Client: The target is the antibiotic biosynthesis monooxygenase from Acidithrix ferrooxidans: MAIKVLFEFKLNENAIDQGKKKLSEILVDTRAFDGCVSVEVVADLKDATHYVLLETWRSKEHYFAYGKWRAGDGATDLGTFFSAPPAISLFEITDI

The starting design is a 90-residue minibinder: KLFFPFFESREDMKRQVKAYADLPDETIRGLLRELSSSNKDDDLLLMILETEKDQIEKMREELEKEGVSKEDINRIMSLIEEEIRRVRRR

Predicted complex (target, then binder):
């Protein structure tokens, strides 16, 4: 069952451009990962440090496999650019 | 927070384990409960906790070399397992 994932984060004010560049590099592998349908990167119109990754995955299990990979062999240092812990929300895609 | 599997380096994960090794059990339980309460999807939470266990086990030799006792590693692992069981009971 396809899911929507919202990955919310804030970048350090002094490293926005570096964080965005790093994210762009990292998302190449994310978009290529088995089960990734799409990733959109959106910025909060009222807070230039606040971003959301709008992700569609073929299943919850595909997303979890991606998360396990990022915890091990796919680890990155993107988190060094975050000013606060990120938040993840999972949503069912409905027929409405 | 104890661990967030997305986008943290191996060195950051080791640093977090070292910091937790110095904490009492009840403090670690509190941090794990805080993680659990901030994540509403039980399957995601279980994935995070199981992944944290797996990564700590893979880093065991490095952690010991860097001064974390076997006893403290086992203690942290046991506390994570306790929280996993608590989440599964809901």
């Amino acid at each position: 069952m396809a899911i929507k994932v919202l990955f919310e984060f804030k970048l350090n004010e002094n490293a926005i451009d570096q964080g965005k560049k790093k994210l762009s590099e990292i998302l190449v592998d994310t978009r290529a990962f088995d089960g990734c349908v799409s990733v959109e990167v959106v910025a909060d119109l009222k807070d230039a440090t606040h971003y959301v990754l709008l992700e569609t995955w073929r299943s919850k299990e595909h997303y979890f496999a991606y998360g396990k990979w990022r915890a091990g062999d796919g680890a990155t240092d993107l988190g060094t650019f975050f000013s606060a812990p990120p938040a993840i929300s999972l949503f069912e895609i409905t027929d409405i | 927070k104890l661990f967030f599997p997305f986008f943290e380096s191996r060195e950051d994960m080791k640093r977090q384990v070292k910091a937790y090794a110095d904490l009492p059990d009840e403090t670690i339980r509190g941090l794990l409960r805080e993680l659990s309460s901030s994540n509403k999807d039980d399957d995601l939470l279980l994935m995070i906790l199981e992944t944290e266990k797996d990564q700590i086990e893979k880093m065991r030799e490095e952690l010991e070399k860097e001064g974390v006792s076997k006893e403290d590693i086992n203690r942290i692992m046991s506390l994570i397992e306790e929280e996993i069981r608590r989440v599964r009971r809901r």

Where do they meet?

Consultant: The binder's opening loop lies between the target's strand residues F7 and I88 and its stretch from Y66 to P86. The binder's third helix covers target K60, F64, K68 and A71. Every structure and outcome here is a computed prediction, with nothing measured.

Client: Take F7Y with D43E first. Binder F7 packs against target F7, I26, R70, L78 and F82, while D43 contacts target F64 and forms a salt bridge with K60.

Consultant: The variant ranks about level, so the start remains the incumbent, our best so far. The tyrosine hydrogen-bonds to target Y66 but loses I26 and F82, perhaps an even trade. E43 keeps the salt bridge.

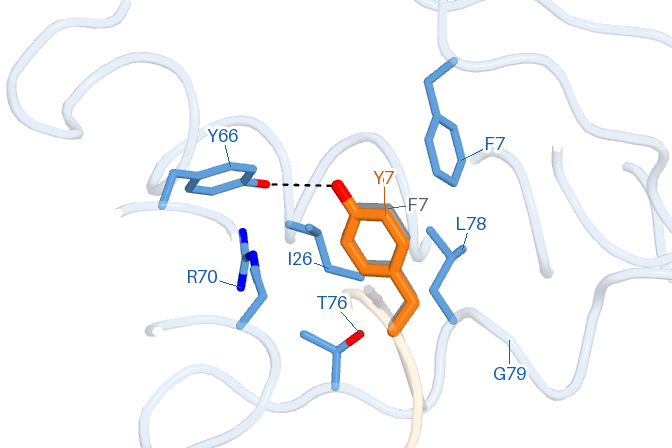
F7Y near target Y66, R70 and L78, with the old side chain gray, the new orange and target residues blue. In every panel, a dashed line is a polar contact in that particular model; the text goes by what most predictions agree on, which may be fewer bonds.

Client: What about F7L with E8A? Binder E8 only grazes target A75 and T76.

Consultant: That is a far poorer predicted binder. L7 touches just target F7 and P86, and A8 nothing steadily. The backbone hydrogen bond from position 7 to target G79 disappears, suggesting a loosened loop.

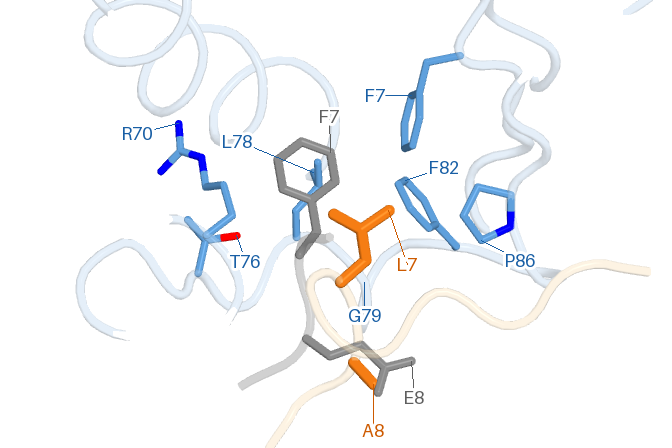
F7L and E8A near target F7, G79 and P86.

Client: And P5L with F6K? P5 skims target G67, R70 and A71; F6 nestles among target F7, Y63, Y66, G67, R70 and I88.

Consultant: It ranks lower. L5 meets target P86 and K6 forms a salt bridge with target E55, but binder F4 loses P86 and I88. The new charge pair apparently cannot offset the lost packing.

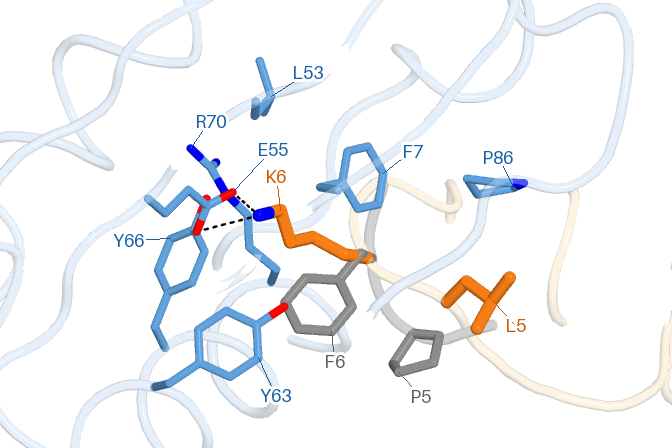
P5L and F6K near target E55, Y66 and P86.

Client: Suppose F7L comes with M47I, where the methionine rests on target F64 and K68?

Consultant: It is predicted to bind much worse, with no reliable pose. Branched isoleucine may suit the helix poorly, but neither replacement can be singled out.

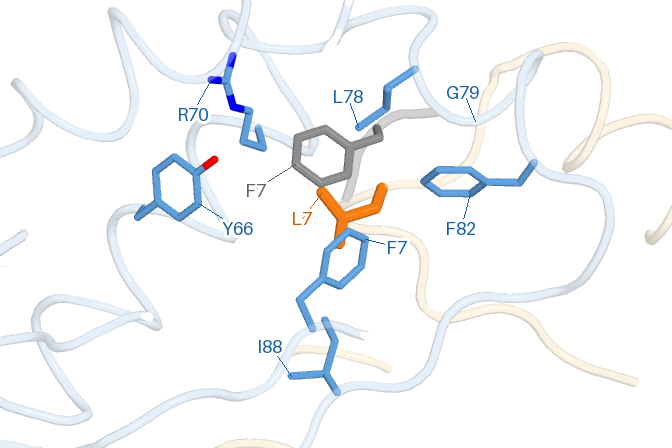
F7L near target F7, R70 and L78.

Client: How about P5I with F7L, at the lightly touching proline and its well-packed neighbor?

Consultant: This ranks lower. I5 meets target A71, and L7 contacts target F7, F82 and P86. Binder F4 loses target I88 and F6 loses Y66, possibly because the loop shifts without its rigid proline.

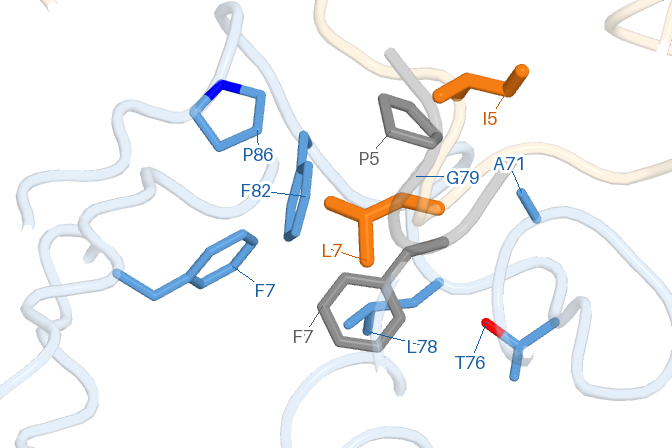
P5I and F7L near target A71, F82 and P86.

Client: Then P5A with T51I? T51 brushes target K68 and A71.

Consultant: It ranks far lower. I51 packs against target A71, but A5 has no steady partner. Binder F4 and F6 lose the same contacts, and S9 loses its backbone bond to target T76, again suggesting that proline shapes the loop.

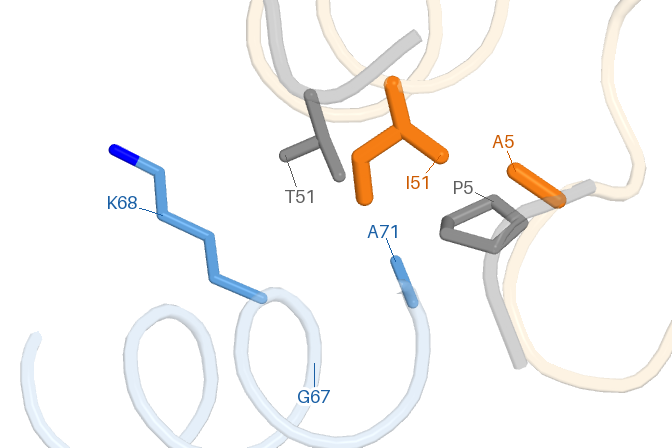
P5A and T51I near target G67, K68 and A71.

Client: What of F3D with L44K? F3 has no lasting contact, whereas L44 sits against target F64, I88 and L90.

Consultant: That is a much poorer predicted binder, lacking a trustworthy pose. Burying lysine's charge in this greasy patch is plausibly costly.

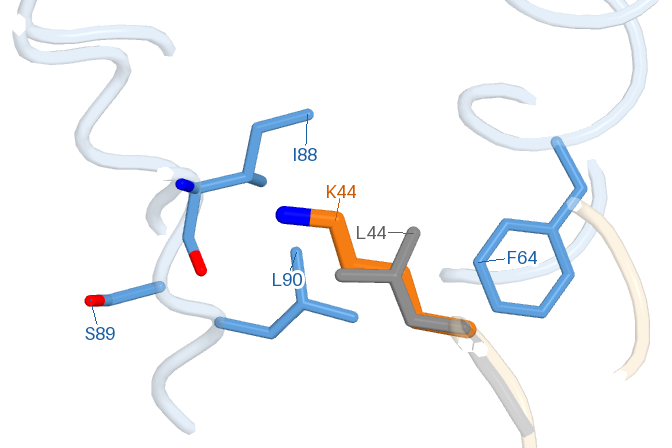
L44K, laid onto the earlier design's pose, near target F64, I88 and L90.

Client: And L44F with F4R? F4 lies against target F7, P86 and I88.

Consultant: It too ranks far lower, with no convincing placement. Arginine may clash with its nonpolar surroundings, or phenylalanine may crowd the leucine's space.

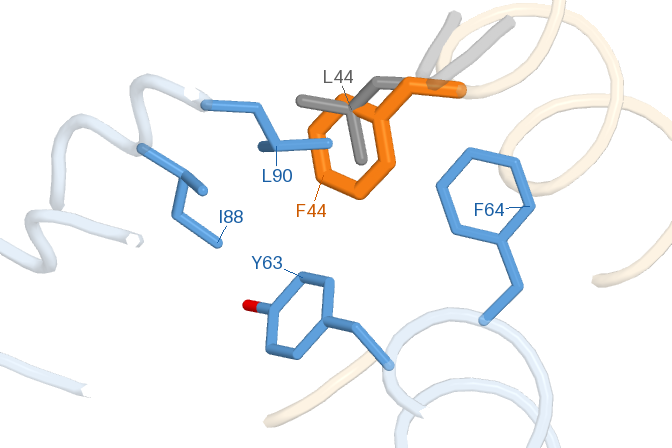
L44F near target F64, I88 and L90.

Client: What does F7L do alongside D41N? D41 forms a salt bridge with target K60.

Consultant: The pair is predicted to bind far worse. Asparagine removes the charge, but without a dependable pose, contacts cannot explain the drop.

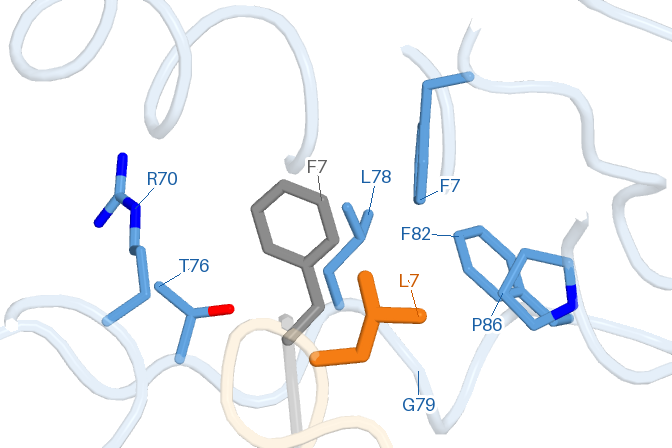
F7L near target F7, L78 and F82.

Client: Consider F6Y with E8I, at the enclosed ring and the barely engaged glutamate.

Consultant: It ranks lower. Y6 keeps only target G67 and R70, and I8 just skirts T76. The added hydroxyl may not fit where the phenylalanine sits.

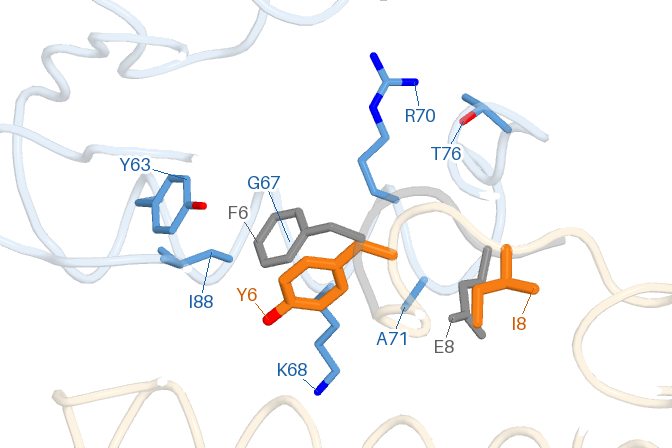
F6Y and E8I near target G67, R70 and T76.

Client: Next, S9D with M47Y? S9 bonds to target T76 through the backbone, and M47 covers target F64 and K68.

Consultant: This ranks far lower, and its pose is uncertain. Tyrosine could be too bulky, or aspartate could disturb the loop.

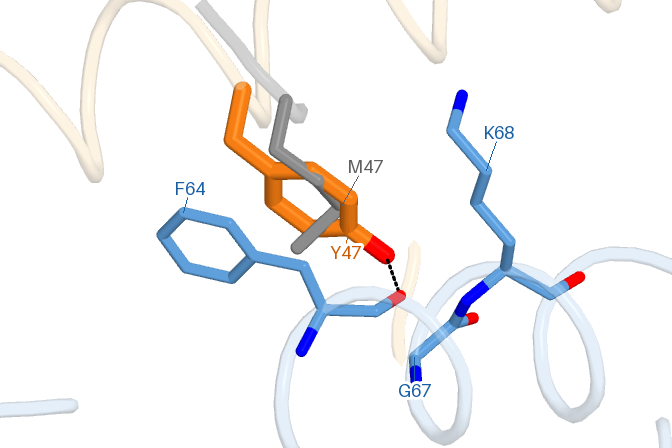
M47Y near target F64, G67 and K68.

Client: What about F7Y with M47H, changing the ring beside target L78 and that same methionine?

Consultant: It is a better predicted binder and becomes the incumbent. Y7 hydrogen-bonds to target Y66 while keeping I26. H47 packs against target F64 and G67, though D41 loses its salt bridge. Since F7Y only ties when paired with D43E, histidine's compact ring may be helping, but no round isolates it.

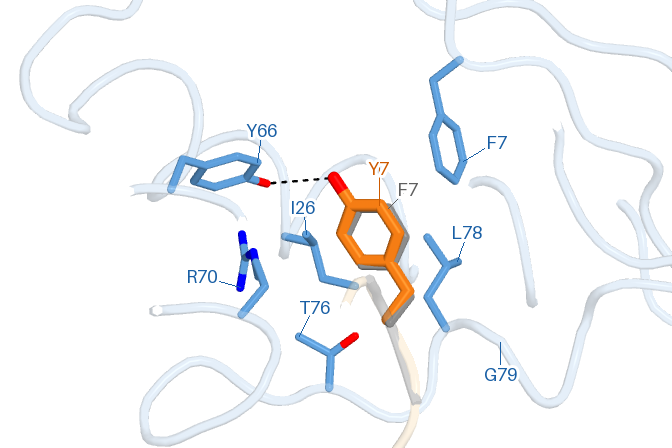
F7Y near target I26, Y66 and L78.

Client: On that design, E8Y with M13Q? Both old residues graze target A75, with E8 also near T76 and M13 near A71.

Consultant: It is predicted to bind better, so both replacements carry forward. Y8 lies on target G79, Q13 and Q55 hydrogen-bond to target A71's backbone, and Y7 adds a backbone bond to target L78. Glycine leaves room for a flat ring, and these gains probably outweigh lost contacts with target Y63 and I26.

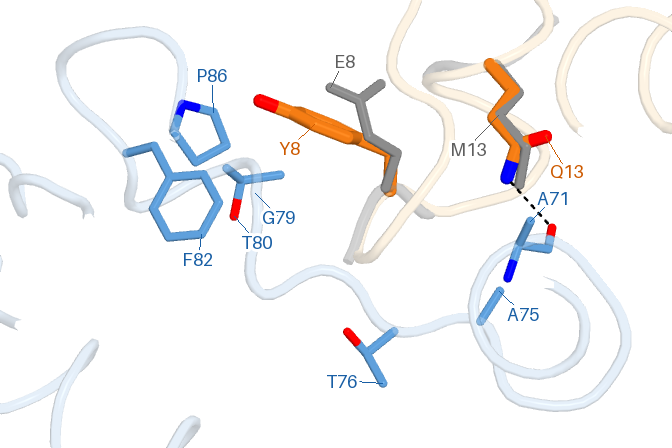
E8Y and M13Q near target A71, T76 and G79.

Client: Now Y8L with D12L? Y8 covers target G79, and D12 scarcely reaches target T80.

Consultant: It ranks below the incumbent. L8 gains a backbone bond to target T76 but leaves G79, L12 makes only glancing contact, and Y7 loses its backbone bond to target L78. The ring at 8 may help seat the loop.

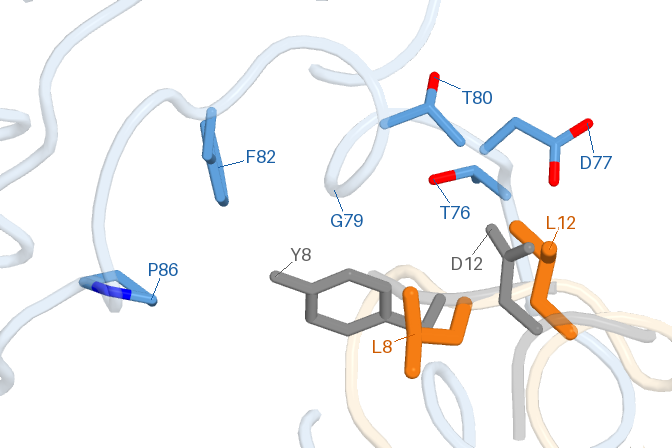
Y8L and D12L near target T76, G79 and T80.

Client: And Y7L with L23M? Y7 contacts target F7, Y66, R70 and L78; L23 has no steady partner.

Consultant: They rank about equally, and the incumbent stays. M23 remains unengaged. L7 packs against target F7, F82 and P86, keeping the backbone bonds to L78 and G79. Leucine seems tolerable here, perhaps because Y8 supports the loop.

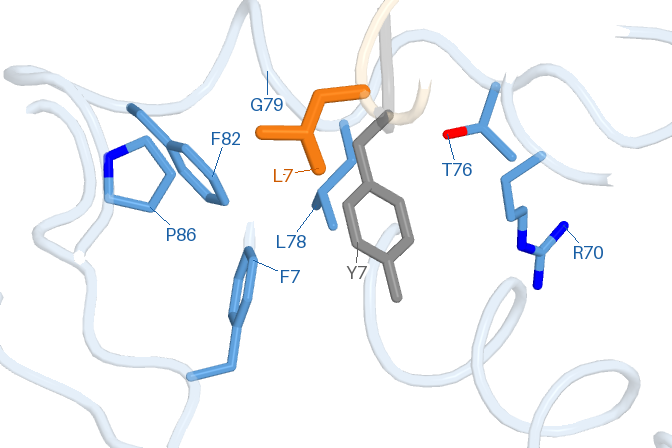
Y7L near target L78, G79 and F82.

Client: What about F4R with Q55Y? F4 still meets target F7, P86 and I88, and Q55 bonds to target A71.

Consultant: It is a far poorer predicted binder. R4 finds no stable contact, while Y55 touches target A71 and G72 without the hydrogen bond. Either loss could matter.

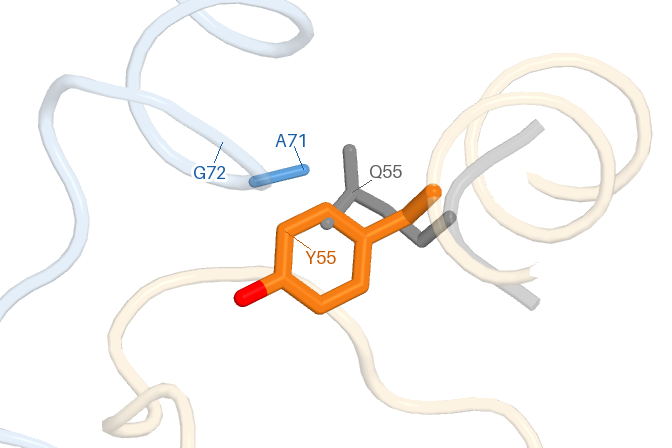
Q55Y near target A71 and G72.

Client: How do D41Q and H47N fare? D41 now just brushes target L90, and H47 rests on target F64 and G67.

Consultant: They rank lower. Q41 hydrogen-bonds to target L90's backbone, but N47 loses G67. Asparagine may cover the target helix less well than histidine.

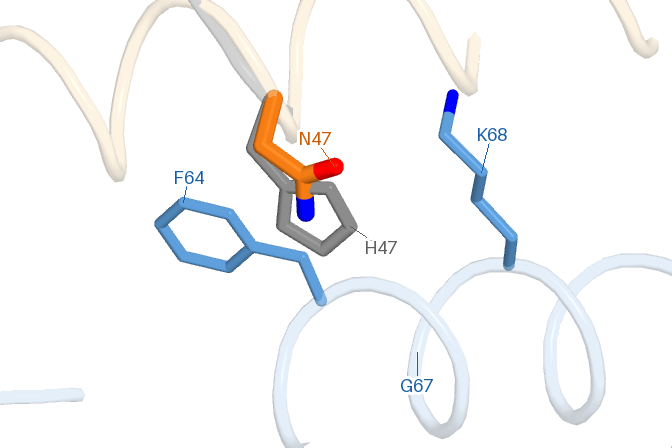
H47N near target F64, G67 and K68.

Client: And F4Y with D54E? F4 sits on its nonpolar patch, and D54 has no regular contact.

Consultant: This is predicted to bind worse. E54 gains a salt bridge with target K68, but Y4 merely grazes P86. Its hydroxyl probably suits that patch poorly.

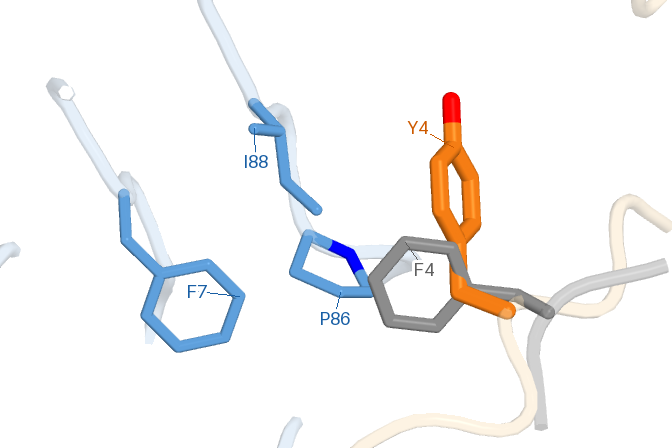
F4Y near target F7, P86 and I88.

Client: Which design comes out best overall?

Consultant: The one carrying F7Y, E8Y, M13Q and M47H, which ranks far above the start and has a confidently predicted interface: KLFFPFYYSREDQKRQVKAYADLPDETIRGLLRELSSSNKDDDLLLHILETEKDQIEKMREELEKEGVSKEDINRIMSLIEEEIRRVRRR

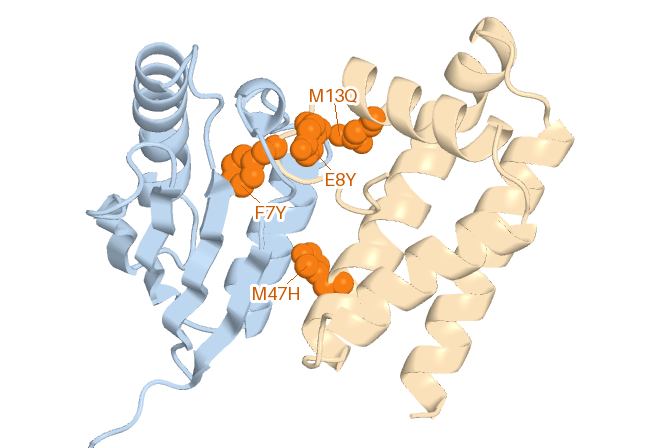
The final complex, target pale blue and binder pale orange, with side chains that differ from the start as orange spheres.

Client: So what does this target want?

Consultant: The predictions favor a binder loop whose backbone bonds to target T76, L78 and G79. They favor plain phenylalanine at binder positions 4 and 6, proline at 5, and tyrosine at 8 over target G79. Position 7 takes tyrosine, or leucine in the later design.

On the helices, they favor glutamines at 13 and 55 for target A71's backbone, an acid at 43 for K60, leucine at 44 for I88 and L90, and histidine at 47 for F64 and G67.

They disfavor charges or hydroxyls at 4 and 6, lysine or phenylalanine at 44, and trading nonpolar packing for salt bridges. Replacements come in pairs throughout, so each single-position preference is an inference.